# Tuning a minibinder against an OTU deubiquitinase

The target was ovarian tumor (OTU) domain-containing deubiquitinating enzyme 9-like from the obscura group of fruit flies, possibly just one domain of it. Its binding site combined helices, strands and loops.

Target sequence: MQMEMLKIQGLLVPHYVVPIKGDGSCLFRALSFLMFNSQEQAPLVRRQIVQLVASDWHTFRTLSHDEYGNNYRSSANYLEEMSQPFCYGGYCELIAAARIYNFRFEVFRSGEMYADAGNHGRPVRRMRFTQDLSSGHFDAYVPK

Starting minibinder, 75 residues: MTKAELKEAVYALIKKEKENDGEFLRENPEMKGSFTKEDAVKAGLKFFGGKDEDKIREAASKFSDDDLENFRELA

Computed backbone of the complex, before any changes:
Amino acid sequence: MQMEMLKIQGLLVPHYVVPIKGDGSCLFRALSFLMFNSQEQAPLVRRQIVQLVASDWHTFRTLSHDEYGNNYRSSANYLEEMSQPFCYGGYCELIAAARIYNFRFEVFRSGEMYADAGNHGRPVRRMRFTQDLSSGHFDAYVPK
Amino acid sequence: MTKAELKEAVYALIKKEKENDGEFLRENPEMKGSFTKEDAVKAGLKFFGGKDEDKIREAASKFSDDDLENFRELA
């Protein structure tokens, strides 16, 4: 199992990389693993996240975007598109996940924090982000 | 670099800077009042460690006024 050092509060902390299947659902698969110790709940995780975003649209709409970086016209348009299994999830969906599951999610790129969501003091779950395209890849981290 | 990728990077940078009272937002206070395509380039360069300027400028050229207003609102 591959090990990487993450910079956390000025310290290098070892974490193991848990590989996630590389498809359009990789964010939701990584979240599924971090919460349920299985990638197989990715469809459930996606459904719960997109339903929250659509139901609280004015909170989330500024963060949401399609694969081209364009705003969605409405919560219904968002729900229809983001419910598709190969549609990429991003920062908007990560924030929604933190709210639904009451975790703090920390995303690292090349060993440094790239993005985060959720309140400090909540249980922390960590992910690796690679590639710099809009369809970049997420893997999970577990502490050594 | 796509428009979507740069948008995600700018969002992540702004949020990190606000949470940490970061030097980047403190040195660029005008971003709270207006947010230009050049501001998006500055943010992208900060996020990507000064790399890929040509790709960042290409992606930033695609931002609409609505996109820039979203960044301003978050800054």

The binder's first helix lay across target T62, L63, Y91 and the loop from H65 to N71. Its fourth helix met target strand residues R109 and Y114, and its sixth reached target T62.

All structures and binding outcomes here were computational predictions, not experimental measurements. Each step made one or more swaps in the current lead, the best design up to that point.

## Step 1: A4R+K15E

In the binder's first helix, A4 grazed the target loop from H65 to G69, and K15 rested on target Y91. The binder with A4R+K15E was predicted to fall far short of the current lead. No reliable bound arrangement emerged. A bulky arginine or the charge reversal could have been responsible, and the pair was dropped.

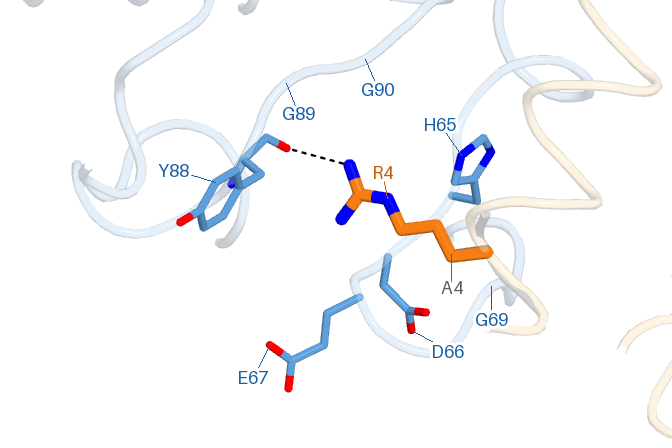
A4R near target H65, D66, E67 and G69, with the old side chain gray, the new one orange and target residues blue. In every panel, a dashed line is a polar contact in that particular model; the text follows the consensus of the predictions, so the two can differ.

## Step 2: E8H

Binder E8, in the first helix, nestled against target H65, G90 and Y91, hydrogen-bonding to H65 and the Y91 backbone. Following E8H, the modelled complex was far less stable, and the binder could not be placed with confidence. Histidine probably could not reproduce the way a carboxylate accepted hydrogen bonds there.

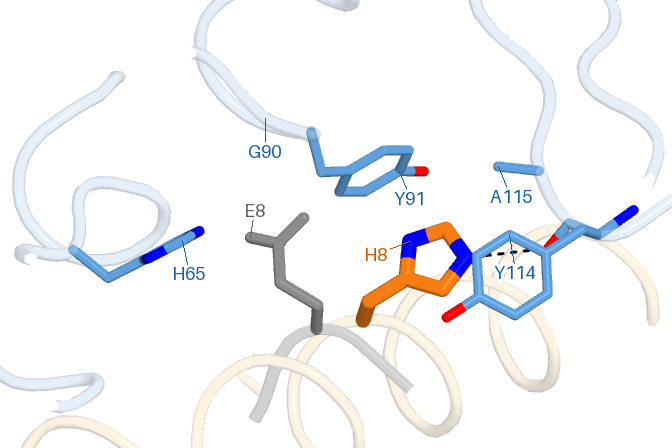
E8H beside target H65, G90 and Y91.

## Step 3: Y11K

A turn further along, binder Y11 lay against target L63 and Y91 and hydrogen-bonded to the T62 backbone. The Y11K variant's predicted engagement with the target faded sharply, leaving no convincing pose. A flexible, charged lysine was probably a poor substitute for a ring among these largely nonpolar neighbors.

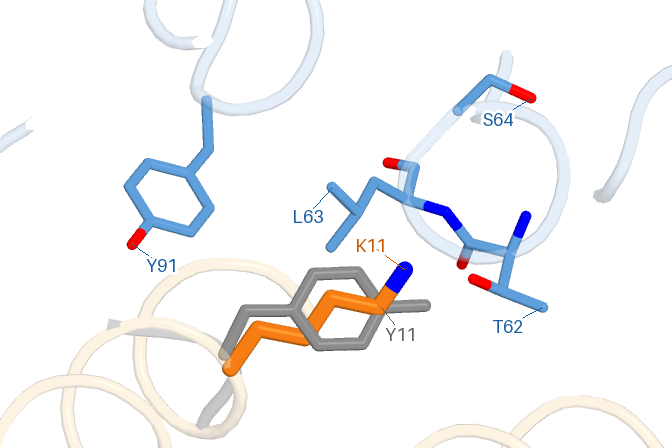
Y11K laid onto the earlier design's pose, near target T62, L63 and Y91.

## Step 4: E5L+F48Y

Binder E5, in the first helix, only brushed target L133, while F48, in the fourth, leaned on target R109. With E5L+F48Y in place, the binder was predicted to outperform the current lead by a wide margin, and both swaps were carried forward.

L5 settled against target F129 and Q131, and Y48 kept R109 while adding a hydrogen bond to target Y114. Binder T2 also met target S134. Leucine plausibly buried nonpolar surface, and tyrosine added a hydroxyl without sacrificing the ring, but their contributions could not be separated.

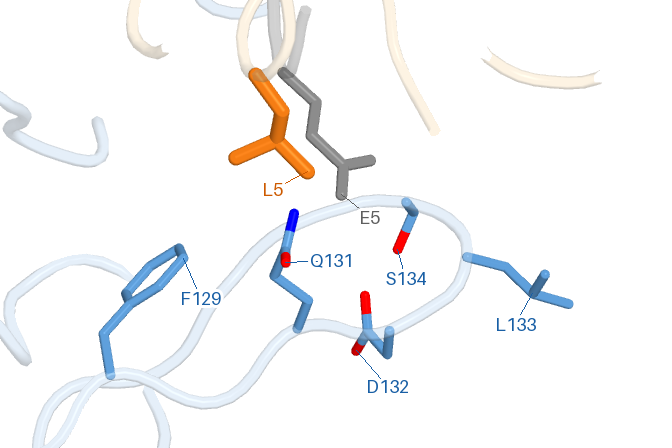
E5L beside target F129, Q131, L133 and S134.

## Step 5: K3F+E73K

Binder K3, in the first helix, touched target G69 and hydrogen-bonded to target N70. Binder E73, in the sixth, formed a salt bridge with target R61. Variant K3F+E73K was predicted to be strongly affinity-lowering.

F3 lay against target Y68 and G69 without the hydrogen bond, and K73 made no lasting contact. The pose shifted, parting binder L5 from target F129 and breaking the bond between binder K7 and target N71. The new packing apparently could not repay these losses.

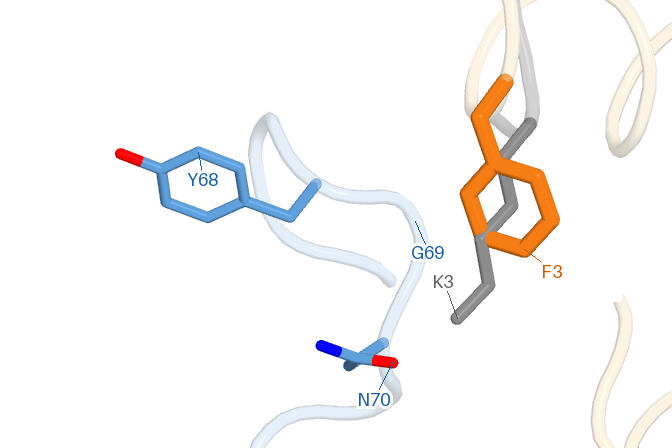
K3F beside target Y68, G69 and N70.

## Step 6: E73K

This swap changed only binder E73, the partner of target R61. E73K left the design a weaker predicted binder. The salt bridge vanished, as did the bond from binder K7 to target N71, and a positive charge probably sat poorly near arginine. The milder decline suggested that K3F had added harm of its own in step 5.

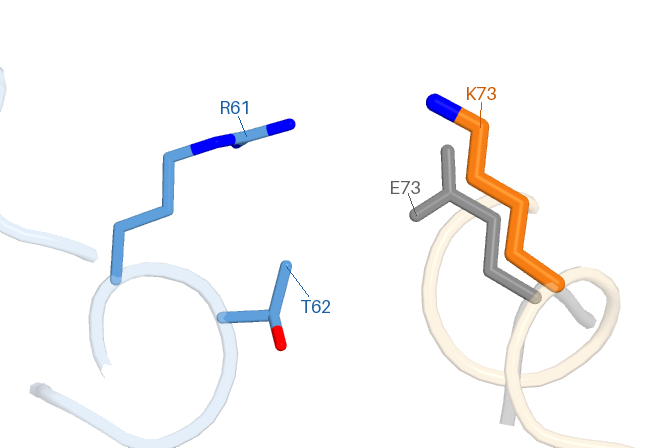
E73K near target R61 and T62.

## Step 7: Y48E

Binder Y48 rested on target R109 and hydrogen-bonded to target Y114. The binder with Y48E was predicted to underperform the current lead. E48 formed a salt bridge with R109, but the Y114 bond disappeared and binder L5 lost target F129. Despite fresh contacts from binder A12 and F47, charge pairing seemed worth less than the ring and hydroxyl, perhaps because charged groups are costly to strip of water.

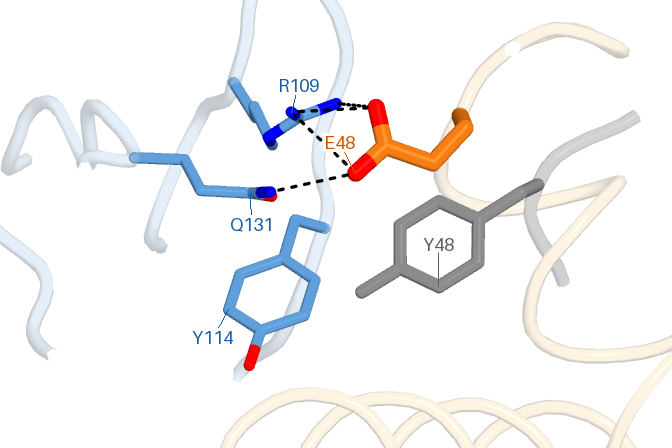
Y48E among target R109, Y114 and Q131.

## Step 8: S64T+A75L

Binder S64 and A75 lay in loop regions, neither in sustained contact with the target. Following S64T+A75L, the computed complex was less stable. The new residues made no sustained contact either, so the interface did not explain the result.

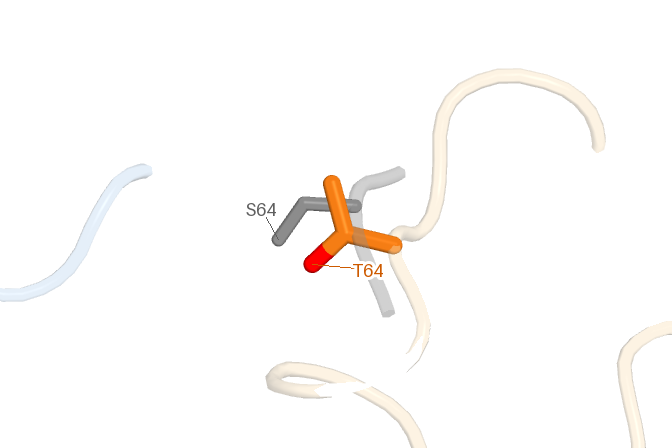
S64T, with no target residue close enough to be drawn.

## Step 9: A4S+N70S

Binder A4 skimmed the target's H65 loop, and binder N70, in the sixth helix, touched target T62. The A4S+N70S variant's predicted engagement dropped steeply.

Yet S4 hydrogen-bonded to the backbone of target E67 and G69, and S70 kept T62 while bonding to target N71. These contacts did not explain the loss, though a new hydrogen bond often merely replaces one made with water.

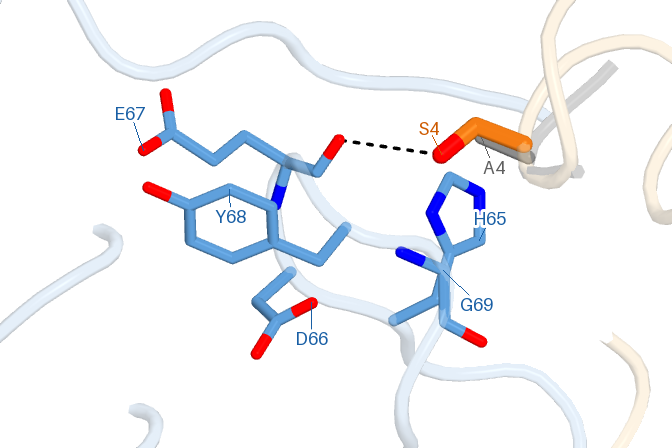
A4S beside the target loop from H65 to G69.

## Step 10: T2A+Y48D

Binder T2, just ahead of the first helix, touched target S134, while Y48 engaged target R109 and Y114. With T2A+Y48D in place, the binder was predicted to trail the current lead.

A2 made a backbone-to-backbone hydrogen bond with target L133, and D48 formed a salt bridge with R109. As in step 7, an acid may have been a poor trade for tyrosine, although T2A could also have contributed.

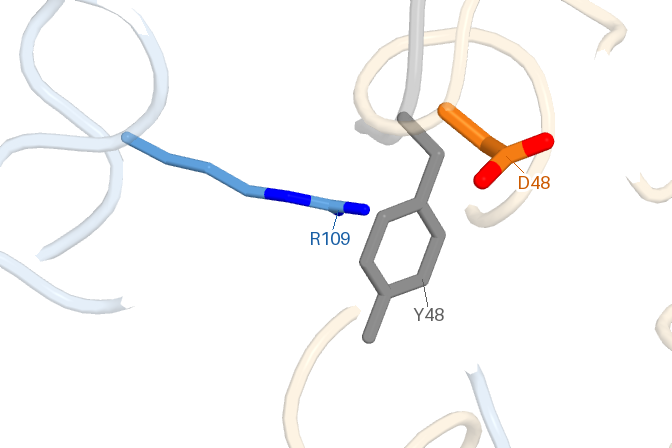
Y48D near target R109, with the old binder laid onto the new pose.

## Step 11: Y11K+N70E

Binder Y11 contacted target T62, L63 and Y91, and binder N70 also leaned on T62. Variant Y11K+N70E was computed to lower affinity greatly, and no dependable pose was found. Y11K alone had done the same to the starting design, so losing the ring was a plausible cause. The effect of N70E remained unknown.

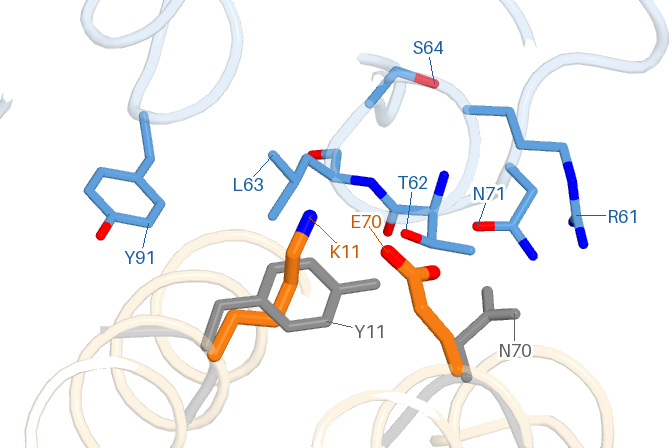
Y11K+N70E laid onto the earlier design's pose, near target T62, L63, N71 and Y91.

## Step 12: A12M+F71Y

Binder A12, in the first helix, scarcely reached target Y91, and F71, in the sixth, had no persistent target contact. A12M+F71Y left the design a stronger predicted binder, and it became the current lead.

M12 fitted against target Y91 and A115, while binder Y71 stayed off the interface. Binder A4 settled onto target H65, although K7 lost target H65 and N71, and Y11 lost its bond to the target backbone. Methionine filling nonpolar space was the likelier explanation, but neither swap was tested alone.

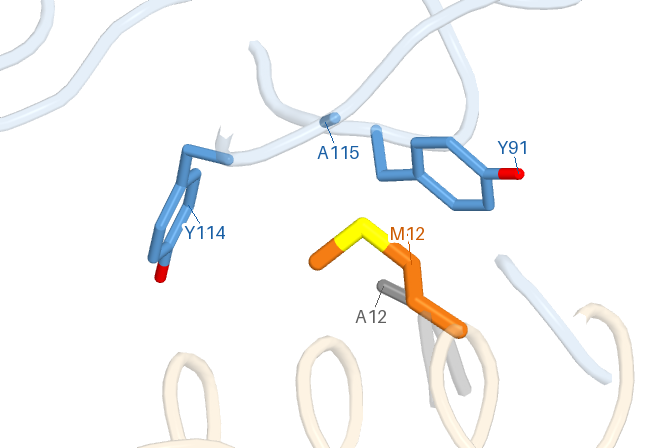
A12M beside target Y91, Y114 and A115.

## Step 13: A4T+Y48I

Binder A4 now rested on target H65, and Y48 lay against target R109 and Y114, hydrogen-bonding to the latter. The binder with A4T+Y48I was predicted to bind far more weakly than the current lead, with no trustworthy placement. Both new residues branch near the backbone, which can be awkward in a helical interface, and isoleucine lacks the ring and hydroxyl. Either swap could have mattered.

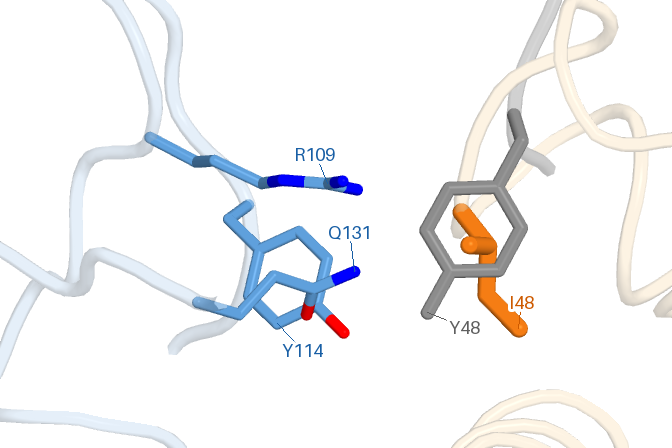
Y48I near target R109, Y114 and Q131.

## Step 14: Y48F+N70E

These swaps removed the hydroxyl of binder Y48, which bonded to target Y114, and put a charge at binder N70, beside target T62. Following Y48F+N70E, the modelled complex was much less stable and had no well-defined pose. The starting design had docked with F48, so the missing hydroxyl was probably not the whole story, and suspicion also fell on N70E.

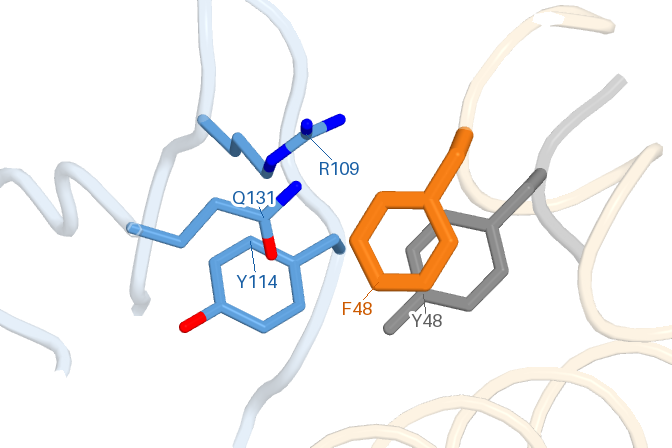
Y48F near target R109, Y114 and Q131.

## Step 15: L5A+Y11M

Binder L5 lay against target F129 and Q131, and Y11 against target L63 and Y91. The L5A+Y11M variant's engagement was predicted to weaken.

A5 only grazed Q131, whereas M11 kept both of the tyrosine's partners. Binder Y48 also slipped off target R109. The shortened side chain at position 5 may have caused the decline, though methionine could have shared the blame.

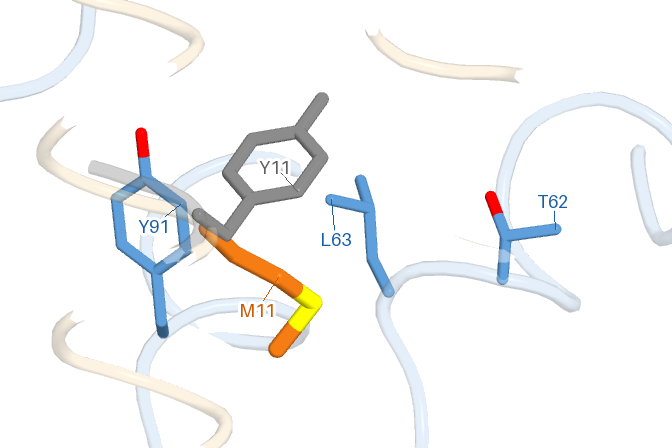
Y11M beside target T62, L63 and Y91.

## Step 16: F47Y

Binder F47, in the fourth helix, pressed against target Y114. With F47Y in place, predicted binding fell far below that of the current lead. Y47 kept that contact and added a hydrogen bond to the Y114 backbone, so the contacts offered no clear cause. Burying the hydroxyl may have cost more than its bond returned.

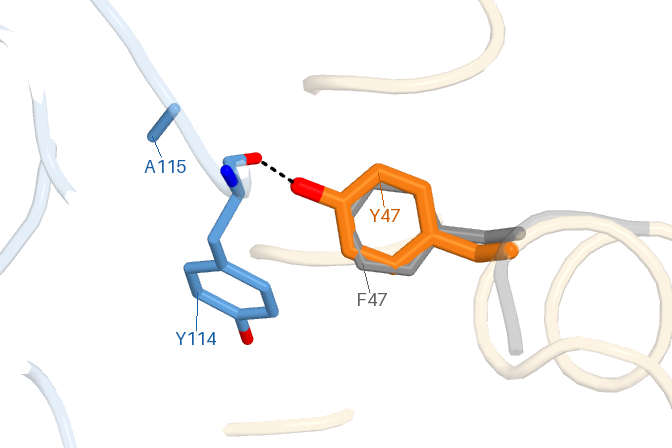
F47Y beside target Y114 and A115.

## Step 17: A4Q

Binder A4 sat against target H65. Variant A4Q was predicted to be affinity-enhancing and became the current lead.

Q4 stayed on H65 and binder K7 regained it, while binder E8 let go of H65 and binder N70 left target T62. Glutamine, long, neutral and comfortable in helices, may have fitted this loop better. The earlier swaps at position 4 had all come in pairs, so they had never shown that alanine was required.

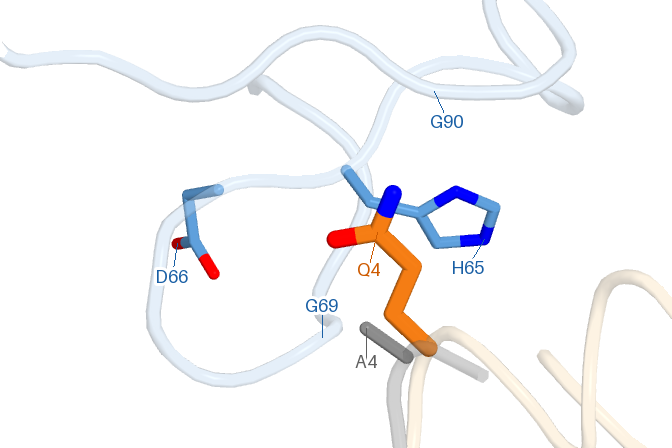
A4Q among target H65, D66, G69 and G90.

## Step 18: E8R

Binder E8 still touched target Y91 and hydrogen-bonded to its backbone. E8R left the design a far weaker predicted binder, without a credible pose. Arginine is larger, positive and a hydrogen-bond donor, so this result, like E8H, suggested that the site preferred glutamate's accepting carboxylate.

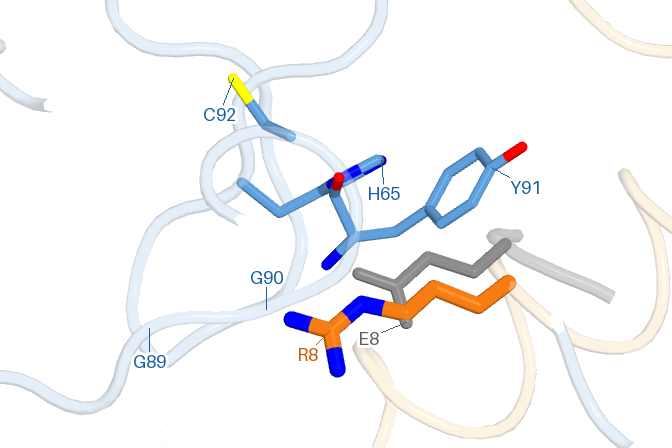
E8R near target H65, G90, Y91 and C92.

## The resulting design: A4Q+E5L+A12M+F48Y+F71Y

The best design overall came from step 17. It was predicted to bind far better than the start, with a confidently modelled interface.

Final sequence: MTKQLLKEAVYMLIKKEKENDGEFLRENPEMKGSFTKEDAVKAGLKFYGGKDEDKIREAASKFSDDDLENYRELA

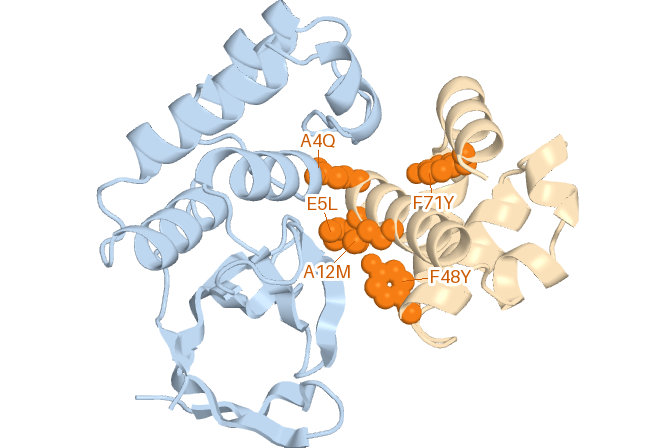
The whole final complex, with the target pale blue, the binder pale orange and side chains that differ from the start as orange spheres.

## What this target wanted from a binder

The predictions favored a first helix built around target Y91, with glutamate at binder position 8 bonding to its backbone and large hydrophobic side chains, Y11 and M12, against it. On one flank, binder L5 covered target F129 and Q131. On the other, the long polar side chains of binder K3, Q4 and K7 held the target's H65 loop.

In the fourth helix, they favored a plain phenyl ring at binder position 47 against target Y114, and tyrosine at 48 against target R109 and Y114. Glutamate was preferred to lysine at binder position 73, although its salt bridge was not among the final contacts.

They argued against histidine or arginine at binder position 8, lysine at 11, tyrosine at 47 and acids at 48. Extra hydrogen bonds and salt bridges were unreliable guides to predicted affinity, whereas every improvement kept E8 and the interface's aromatic rings while gaining packing nearby.